# A nanobody against Nitrosomonas europaea holo-[acyl-carrier-protein] synthase

The nanobody covered a stretch of β-strands on the holo-[acyl-carrier-protein] synthase of Nitrosomonas europaea, together with an adjoining loop and the edges of nearby helices. All structures and binding effects here were model predictions, and experiments might show otherwise.

Target sequence: MIYGIGTDLVDPARIASSLERYGEQFARRVLADSEWPDYLEHIKPALFLAKRFAAKEAFSKATGTGLRAPVMFGNMAVQHDSQGKPYFEFQQELAEWIGQRGITRHHLSISDELTMVSAFVVLEK

Starting nanobody: QLQLVESGGGLVQAGGSMRLSCAASRNIIDLVLGWHRQAPGKQRELVAKITPYGIYYADSVKGRFTISRDNTKNTVYLQMNSLKVEDTAVYYCAARGPTEVANYWGQGTQVTVSS

Predicted structure:
């Protein structure tokens, strides 16, 4: 059964502007610690951040809570499986909170085209 | 849908070593894998966890226990060295897909450390 769905659209140019204006403080607000090594090696840092921003916003909408503790950007990391499919890795407190709400599984899809990133999240119960 | 079968438990003297194995019924390359233990009268506790992105150990076993995996054999291991009487417990293999909340569990294997 579906617990919730969420989607978000992000223009990487707006992310690039925020990164230029605020520097690495902006990236630190978007990323979990485990995402930082990949971010530093990425050739398109604004695109990398836009994908994470969109994915995490979509998740917060799928829960129905928005960004409210423990549903915070730093408590989730976007990782990819061996076939390149994205998924979330959750820190302990958020993982426990998700389970307490009866959520059994999540699905994450990320697409980008030229000047747009979209993310889509489905939560199962 | 995922079966886990532990092996390697038994009786060992304090200071000794033991290796636990856990065979999974399918490919483990993307799984979150772990070992938990439950001593008599206590709650089950995480001992070690291995993901594609990192390894975690409980403080009580750091430096003594090592989790590892062999993706070609769909097997996860727990190497336990410098065993103590307080390590006596039933050890459970745990696994889940990266998008799943709940673990699949093995039946457990008894580890008994005698003084």
């Amino acid at each position: 059964m579906i617990y919730g769905i969420g989607t978000d659209l992000v223009d990487p140019a707006r992310i690039a502007s925020s990164l230029e204006r605020y520097g690495e403080q902006f990236a630190r607000r978007v990323l979990a610690d485990s995402e930082w090594p990949d971010y530093l090696e990425h050739i398109k840092p604004a695109l990398f951040l836009a994908k994470r921003f969109a994915a995490k916003e979509a998740f917060s909408k799928a829960t129905g809570t928005g960004l409210r503790a423990p549903v915070m950007f730093g408590n989730m990391a976007v990782q990819h499986d061996s076939q390149g499919k994205p998924y979330f890795e959750f820190q302990q407190e958020l993982a426990e909170w998700i389970g307490q709400r009866g959520i059994t599984r999540h699905h994450l899809s990320i697409s980008d085209e030229l000047t747009m990133v979209s993310a889509f999240v489905v939560l199962e119960k | 849908q995922l079966q886990l079968v532990e092996s390697g438990g038994g009786l060992v003297q304090a200071g000794g070593s033991m290796r636990l194995s856990c065979a999974a019924s399918r490919n483990i390359i993307d799984l979150v894998l772990g070992w938990h233990r439950q001593a008599p009268g206590k709650q089950r506790e995480l001992v070690a966890k291995i993901t594609p992105y990192g390894i975690y150990y409980a403080d009580s076993v750091k430096g003594r226990f090592t989790i590892s995996r062999d993706n070609t054999k769909n097997t996860v291991y727990l190497q336990m060295n410098s065993l103590k009487v307080e390590d006596t417990a039933v050890y459970y293999c745990a696994a889940r897909g990266p998008t799943e909340v709940a673990n699949y569990w093995g039946q457990g294997t008894q580890v008994t450390v005698s003084s």

Residues are numbered sequentially along each chain, without an antibody numbering scheme. In the starting model, CDR1 residues Ile29 and Asp30 lay against target Ser82, with Asp30 close to the like charge of target Asp81. In CDR2, Tyr53 rested on target Gln79 and hydrogen-bonded to the backbone of target His80. In CDR3, Pro98 met target Tyr87 and Glu100 formed a salt bridge with target Arg105, while Thr99 and Val101 paired their backbones with target His106 and Thr104.

Each candidate was compared with the baseline, the best design so far, which was initially this nanobody.

## CDR3 along the target strand

In the valine 101 to isoleucine variant, predicted recognition of the target was intact. The extra carbon reached a hydrophobic patch of target Phe90, Ile98 and Ile103, and the backbone bond to target Thr104 held. CDR1 meanwhile lost its packing against target Ser82, which may have offset any gain. The change was not kept.

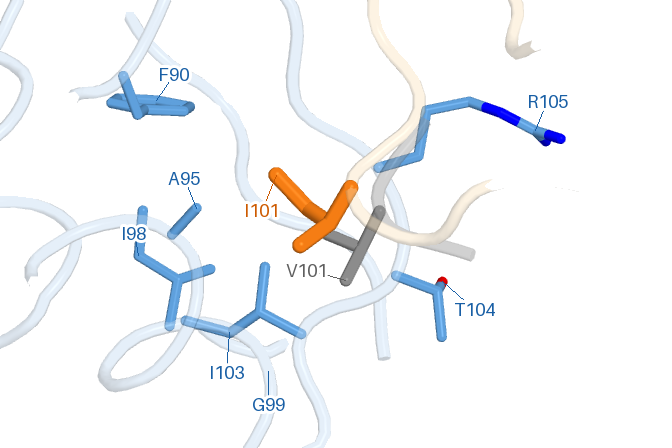
Valine 101 (gray) to isoleucine (orange), with target residues including Phe90, Ile98 and Ile103 in blue. Throughout, dashed lines are the polar contacts of just the one model drawn; some don't hold up in repeat predictions, and the text doesn't count them.

Binding was modelled for tyrosine 53 to histidine, glutamate 100 to glutamine and valine 101 to isoleucine, which together neither helped nor hurt. His53 added hydrogen bonds to target Gln79 and Tyr87. Neutral Gln100 still lay against target Arg105 but gave up the salt bridge, so gains and losses may have cancelled.

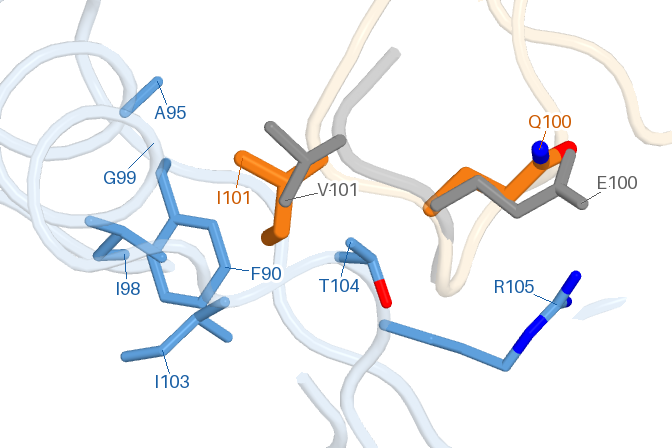
Valine 101 to isoleucine and glutamate 100 to glutamine, beside target Phe90 and Arg105.

Carrying isoleucine 29 to leucine, proline 52 to glutamine, proline 98 to leucine and glutamate 100 to lysine, the binder was severely impaired in predicted binding. It could not be placed reliably. A lysine facing target Arg105 would be repelled, but no single change could be blamed.

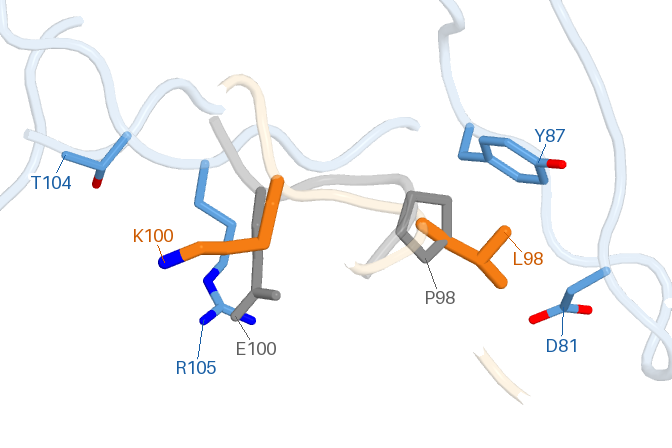
Proline 98 to leucine and glutamate 100 to lysine, with target Tyr87 and Arg105.

Modelling suggested that isoleucine 29 to glutamine, tyrosine 53 to serine, proline 98 to aspartate and glutamate 100 to glutamine greatly loosened binding. The pose was again too uncertain to read. Replacing three packing side chains with more polar ones while removing a salt bridge plausibly left too little to anchor it.

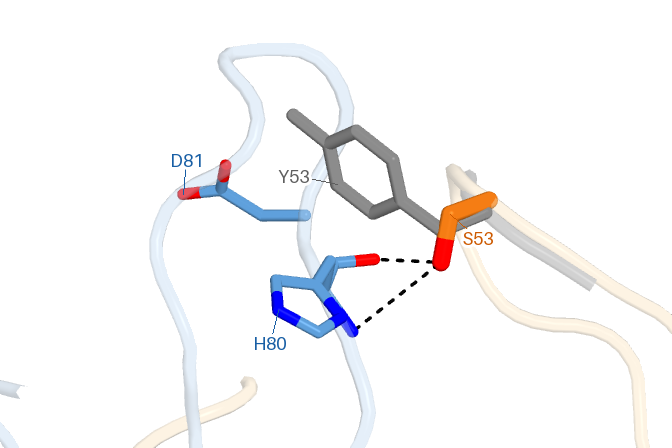
Tyrosine 53 to serine near target His80 and Asp81, with the old binder laid onto the new pose.

## The CDR2 turn and the target's Arg105

When introduced alone, proline 52 to valine impaired predicted binding. The proline had only grazed target Tyr87, and valine merely brushed that residue and target His80. These contacts did not explain the loss; proline's constrained backbone may have helped shape CDR2.

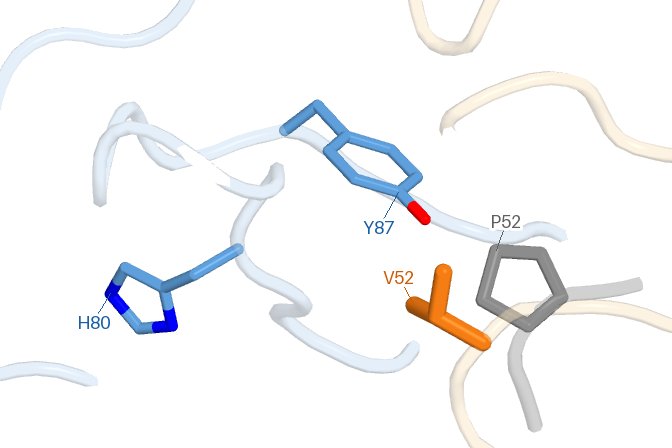
Proline 52 to valine, beside target His80 and Tyr87.

With glycine 54 to threonine, glutamate 100 to glutamine and valine 101 to isoleucine in place, computed binding was about the same as for the baseline. Thr54 came lightly against target Ser34 and Gln79, where glycine had made no lasting contact. Ile101 again reached the hydrophobic patch, while Gln100 lost the charge pairing with target Arg105.

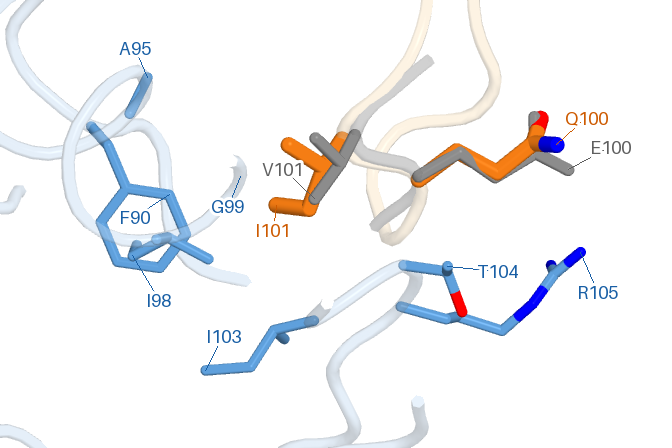
Valine 101 to isoleucine and glutamate 100 to glutamine, near target Ile98 and Arg105.

In the variant with glycine 54 to threonine, glycine 97 to glutamate and glutamate 100 to glutamine, predicted recognition was essentially unchanged. The salt bridge to target Arg105 moved from binder position 100 to 97, suggesting that either could supply the acid. Thr54 hydrogen-bonded to target Gln79, but CDR1 lost packing. The starting nanobody remained the baseline.

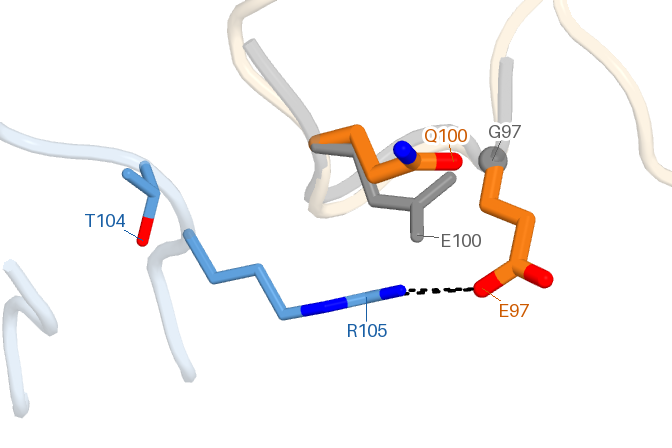
Glutamate 100 to glutamine and glycine 97 to glutamate, beside target Thr104 and Arg105.

## From the target's Tyr87 to its hydrophobic patch

Binding was modelled for tyrosine 53 to histidine, proline 98 to leucine and threonine 99 to glutamine, which together helped. The longer Leu98 touched target Asp81 as well as Tyr87, Gln99 kept the backbone pairing with target His106, and His53 stayed on target Gln79. Binder Val101 also settled against target Ile98 and Ile103. Broader packing may explain the gain, and all three changes entered the baseline.

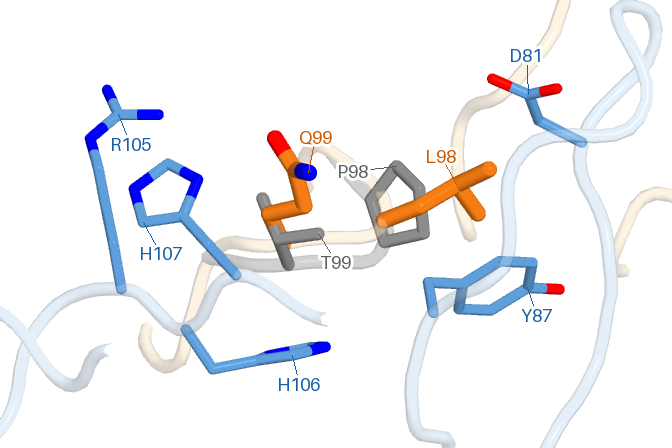
Threonine 99 to glutamine and proline 98 to leucine, with target Asp81, Tyr87 and His106.

Carrying glycine 97 to glutamate, leucine 98 to proline, glutamine 99 to threonine and valine 101 to isoleucine, the binder improved further in predicted binding and became the baseline. The restored Thr99 hydrogen-bonded to target Arg105, which Glu97 only just reached, and Pro98 kept to target Tyr87. Ile101 added target Phe90 to its contacts, and His53 gained a hydrogen bond to target Asp38. Only His53, Glu97 and Ile101 now differed from the start. Each had appeared in a neutral candidate, so the benefit probably depended on the combination.

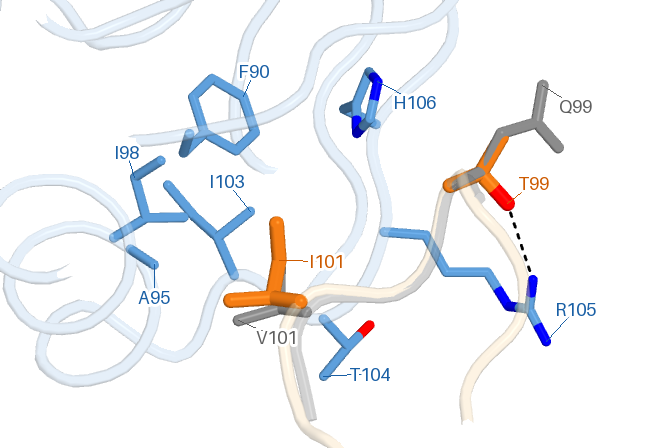
Valine 101 to isoleucine and glutamine 99 to threonine, with target Phe90, Arg105 and His106.

The modelled complex suggested that histidine 53 to arginine, glycine 54 to serine, isoleucine 101 to valine and alanine 102 to glycine loosened binding. Despite its positive charge, Arg53 did not keep the bond to target Asp38, turning instead to the backbone of target Asp81. Val101 fell short of target Phe90, and binder Thr51 lost contacts with target Gln79 and Glu89. Ser54 and Gly102 offered almost no contact in return.

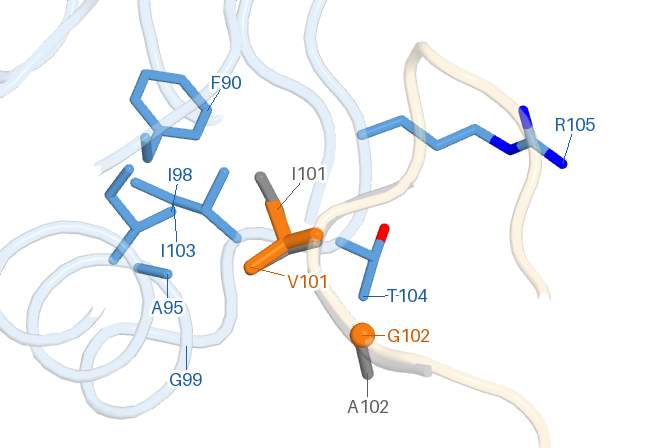
Isoleucine 101 to valine and alanine 102 to glycine, near target Phe90, Ile98 and Thr104.

When introduced into the baseline, glutamate 97 to glutamine had no appreciable effect on predicted binding and was not kept. The glancing contact with target Arg105 disappeared. The charge seemed dispensable here, perhaps because binder Glu100 was still available to that arginine.

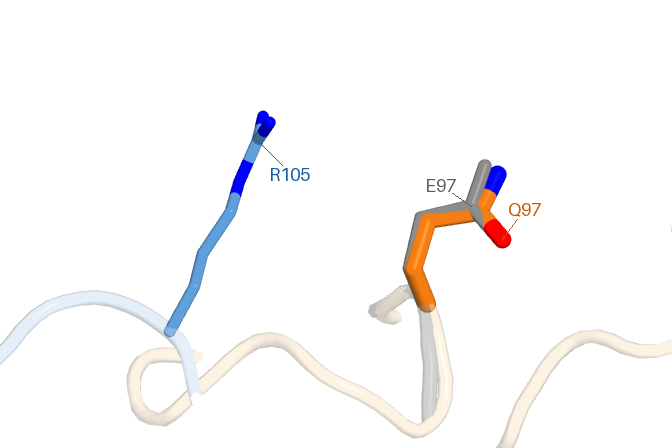
Glutamate 97 to glutamine, beside target Arg105.

With proline 52 to asparagine, arginine 96 to tyrosine, threonine 99 to histidine and isoleucine 101 to valine in place, computed binding was far weaker. Tyr96 traded a salt bridge with target Glu89 for packing along target Tyr87 to Glu89. His99 bonded to target Asp81 rather than Arg105, and Asn52 lost proline's packing against target Asp81 and Tyr87. The whole binder shifted, and its new contacts apparently could not replace the old ones.

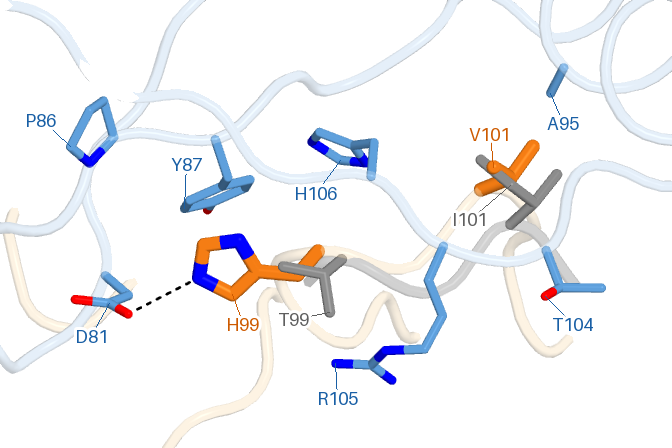
Isoleucine 101 to valine and threonine 99 to histidine, with target Asp81, Tyr87 and Thr104.

## The base of CDR3 and the CDR2 contacts

In the asparagine 103 to proline variant, predicted recognition was slightly better, and the change joined the baseline. Neither residue made steady contact with the target. Proline may have stiffened the base of CDR3, and binder Asp30 also no longer sat close to the like charge of target Asp81.

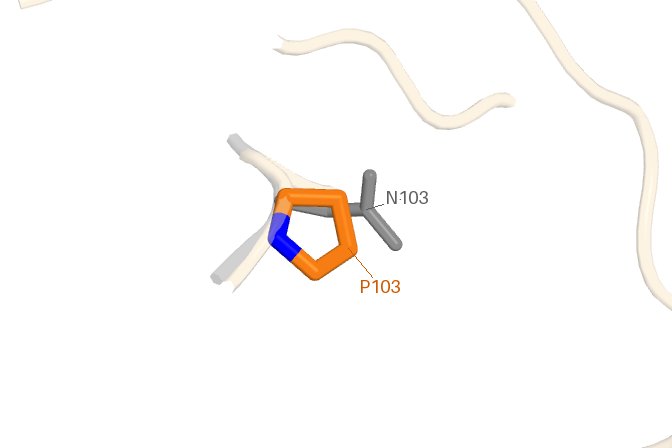
Asparagine 103 to proline, with no target residue near enough to draw.

Binding was modelled for proline 52 to valine, histidine 53 to tyrosine, glutamate 100 to leucine and proline 103 to aspartate, which together hurt badly. Tyr53 lost the contacts with target Asp38 and Gln79, and binder Thr51 also let go of that glutamine. Leu100 could lie against target Arg105 but could not pair with its charge. Removing both prolines may have relaxed the loops as well.

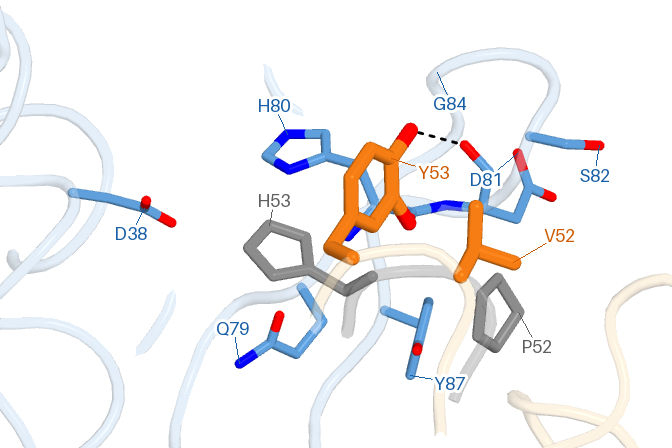
Histidine 53 to tyrosine and proline 52 to valine, with target Asp38, Gln79 and Asp81.

Carrying histidine 53 to tyrosine, glycine 54 to threonine, glutamate 97 to glycine and alanine 102 to proline, the binder was greatly impaired in predicted binding. The bond to target Asp38 went, as did the baseline's salt bridges from Glu97 to target Arg105 and from Lys49 to target Glu89. A new hydrogen bond from Thr54 to target Glu89 and packing of Pro102 against target Thor104 evidently did not compensate.

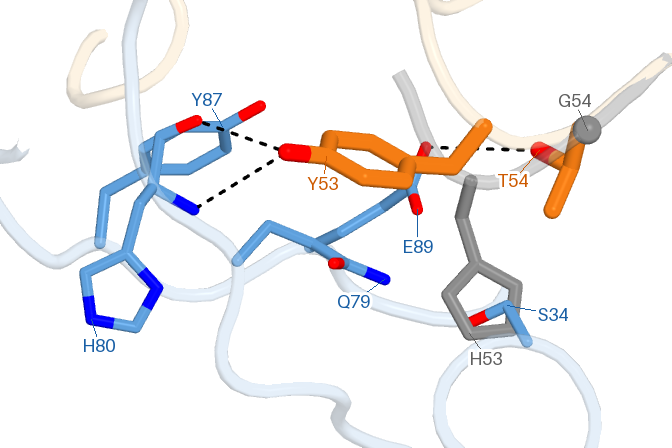
Histidine 53 to tyrosine and glycine 54 to threonine near target Gln79 and Glu89, with the old binder laid onto the new pose.

Modelling suggested that histidine 53 to arginine, glutamate 97 to glycine, isoleucine 101 to valine and proline 103 to asparagine loosened binding drastically. No dependable pose emerged, so contacts could not apportion the loss, but these changes removed everything that distinguished the baseline from the start.

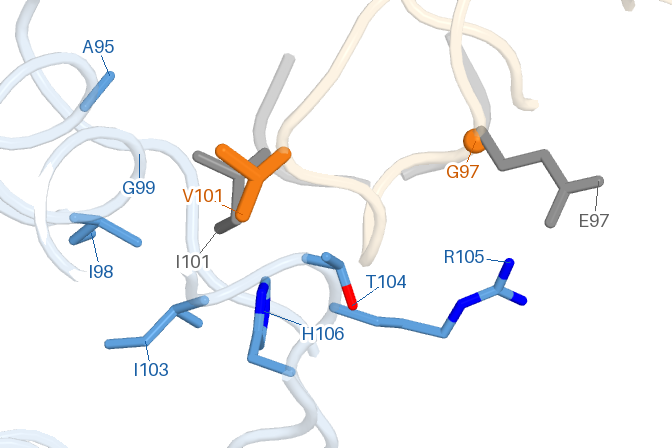
Isoleucine 101 to valine and glutamate 97 to glycine, with target Ile98, Ile103 and Arg105.

## The whole interface

The best design carried tyrosine 53 to histidine, glycine 97 to glutamate, valine 101 to isoleucine and asparagine 103 to proline. Its predicted binding was far better than the starting nanobody's, and its interface was modelled with confidence.

Final sequence: QLQLVESGGGLVQAGGSMRLSCAASRNIIDLVLGWHRQAPGKQRELVAKITPHGIYYADSVKGRFTISRDNTKNTVYLQMNSLKVEDTAVYYCAAREPTEIAPYWGQGTQVTVSS

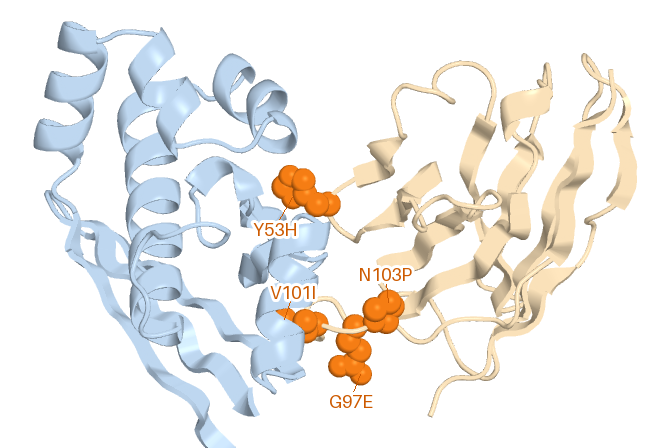
The final complex, with the target pale blue, the binder pale orange and side chains that differ from the start as orange spheres.

In CDR2, the predictions favored proline at 52, where valine alone was harmful, and histidine at 53, reaching target Asp38, Gln79 and His80, although histidine was never tested alone. Around them, binder Thr51 and Tyr56 bonded to target Gln79, while the basic Lys49 and Arg96 paired with target Glu89.

In CDR3, they favored backbone pairing from positions 99 and 101 to target His106 and Thor104, with an acid at 97 or 100 facing target Arg105, though glutamine was often tolerated. Isoleucine at 101 suited the hydrophobic patch but brought no gain by itself, and proline at 103 helped slightly. The changes to avoid, seen only in combinations predicted to bind worse, included arginine or serine at 53, tyrosine at 96, and lysine or leucine at 100.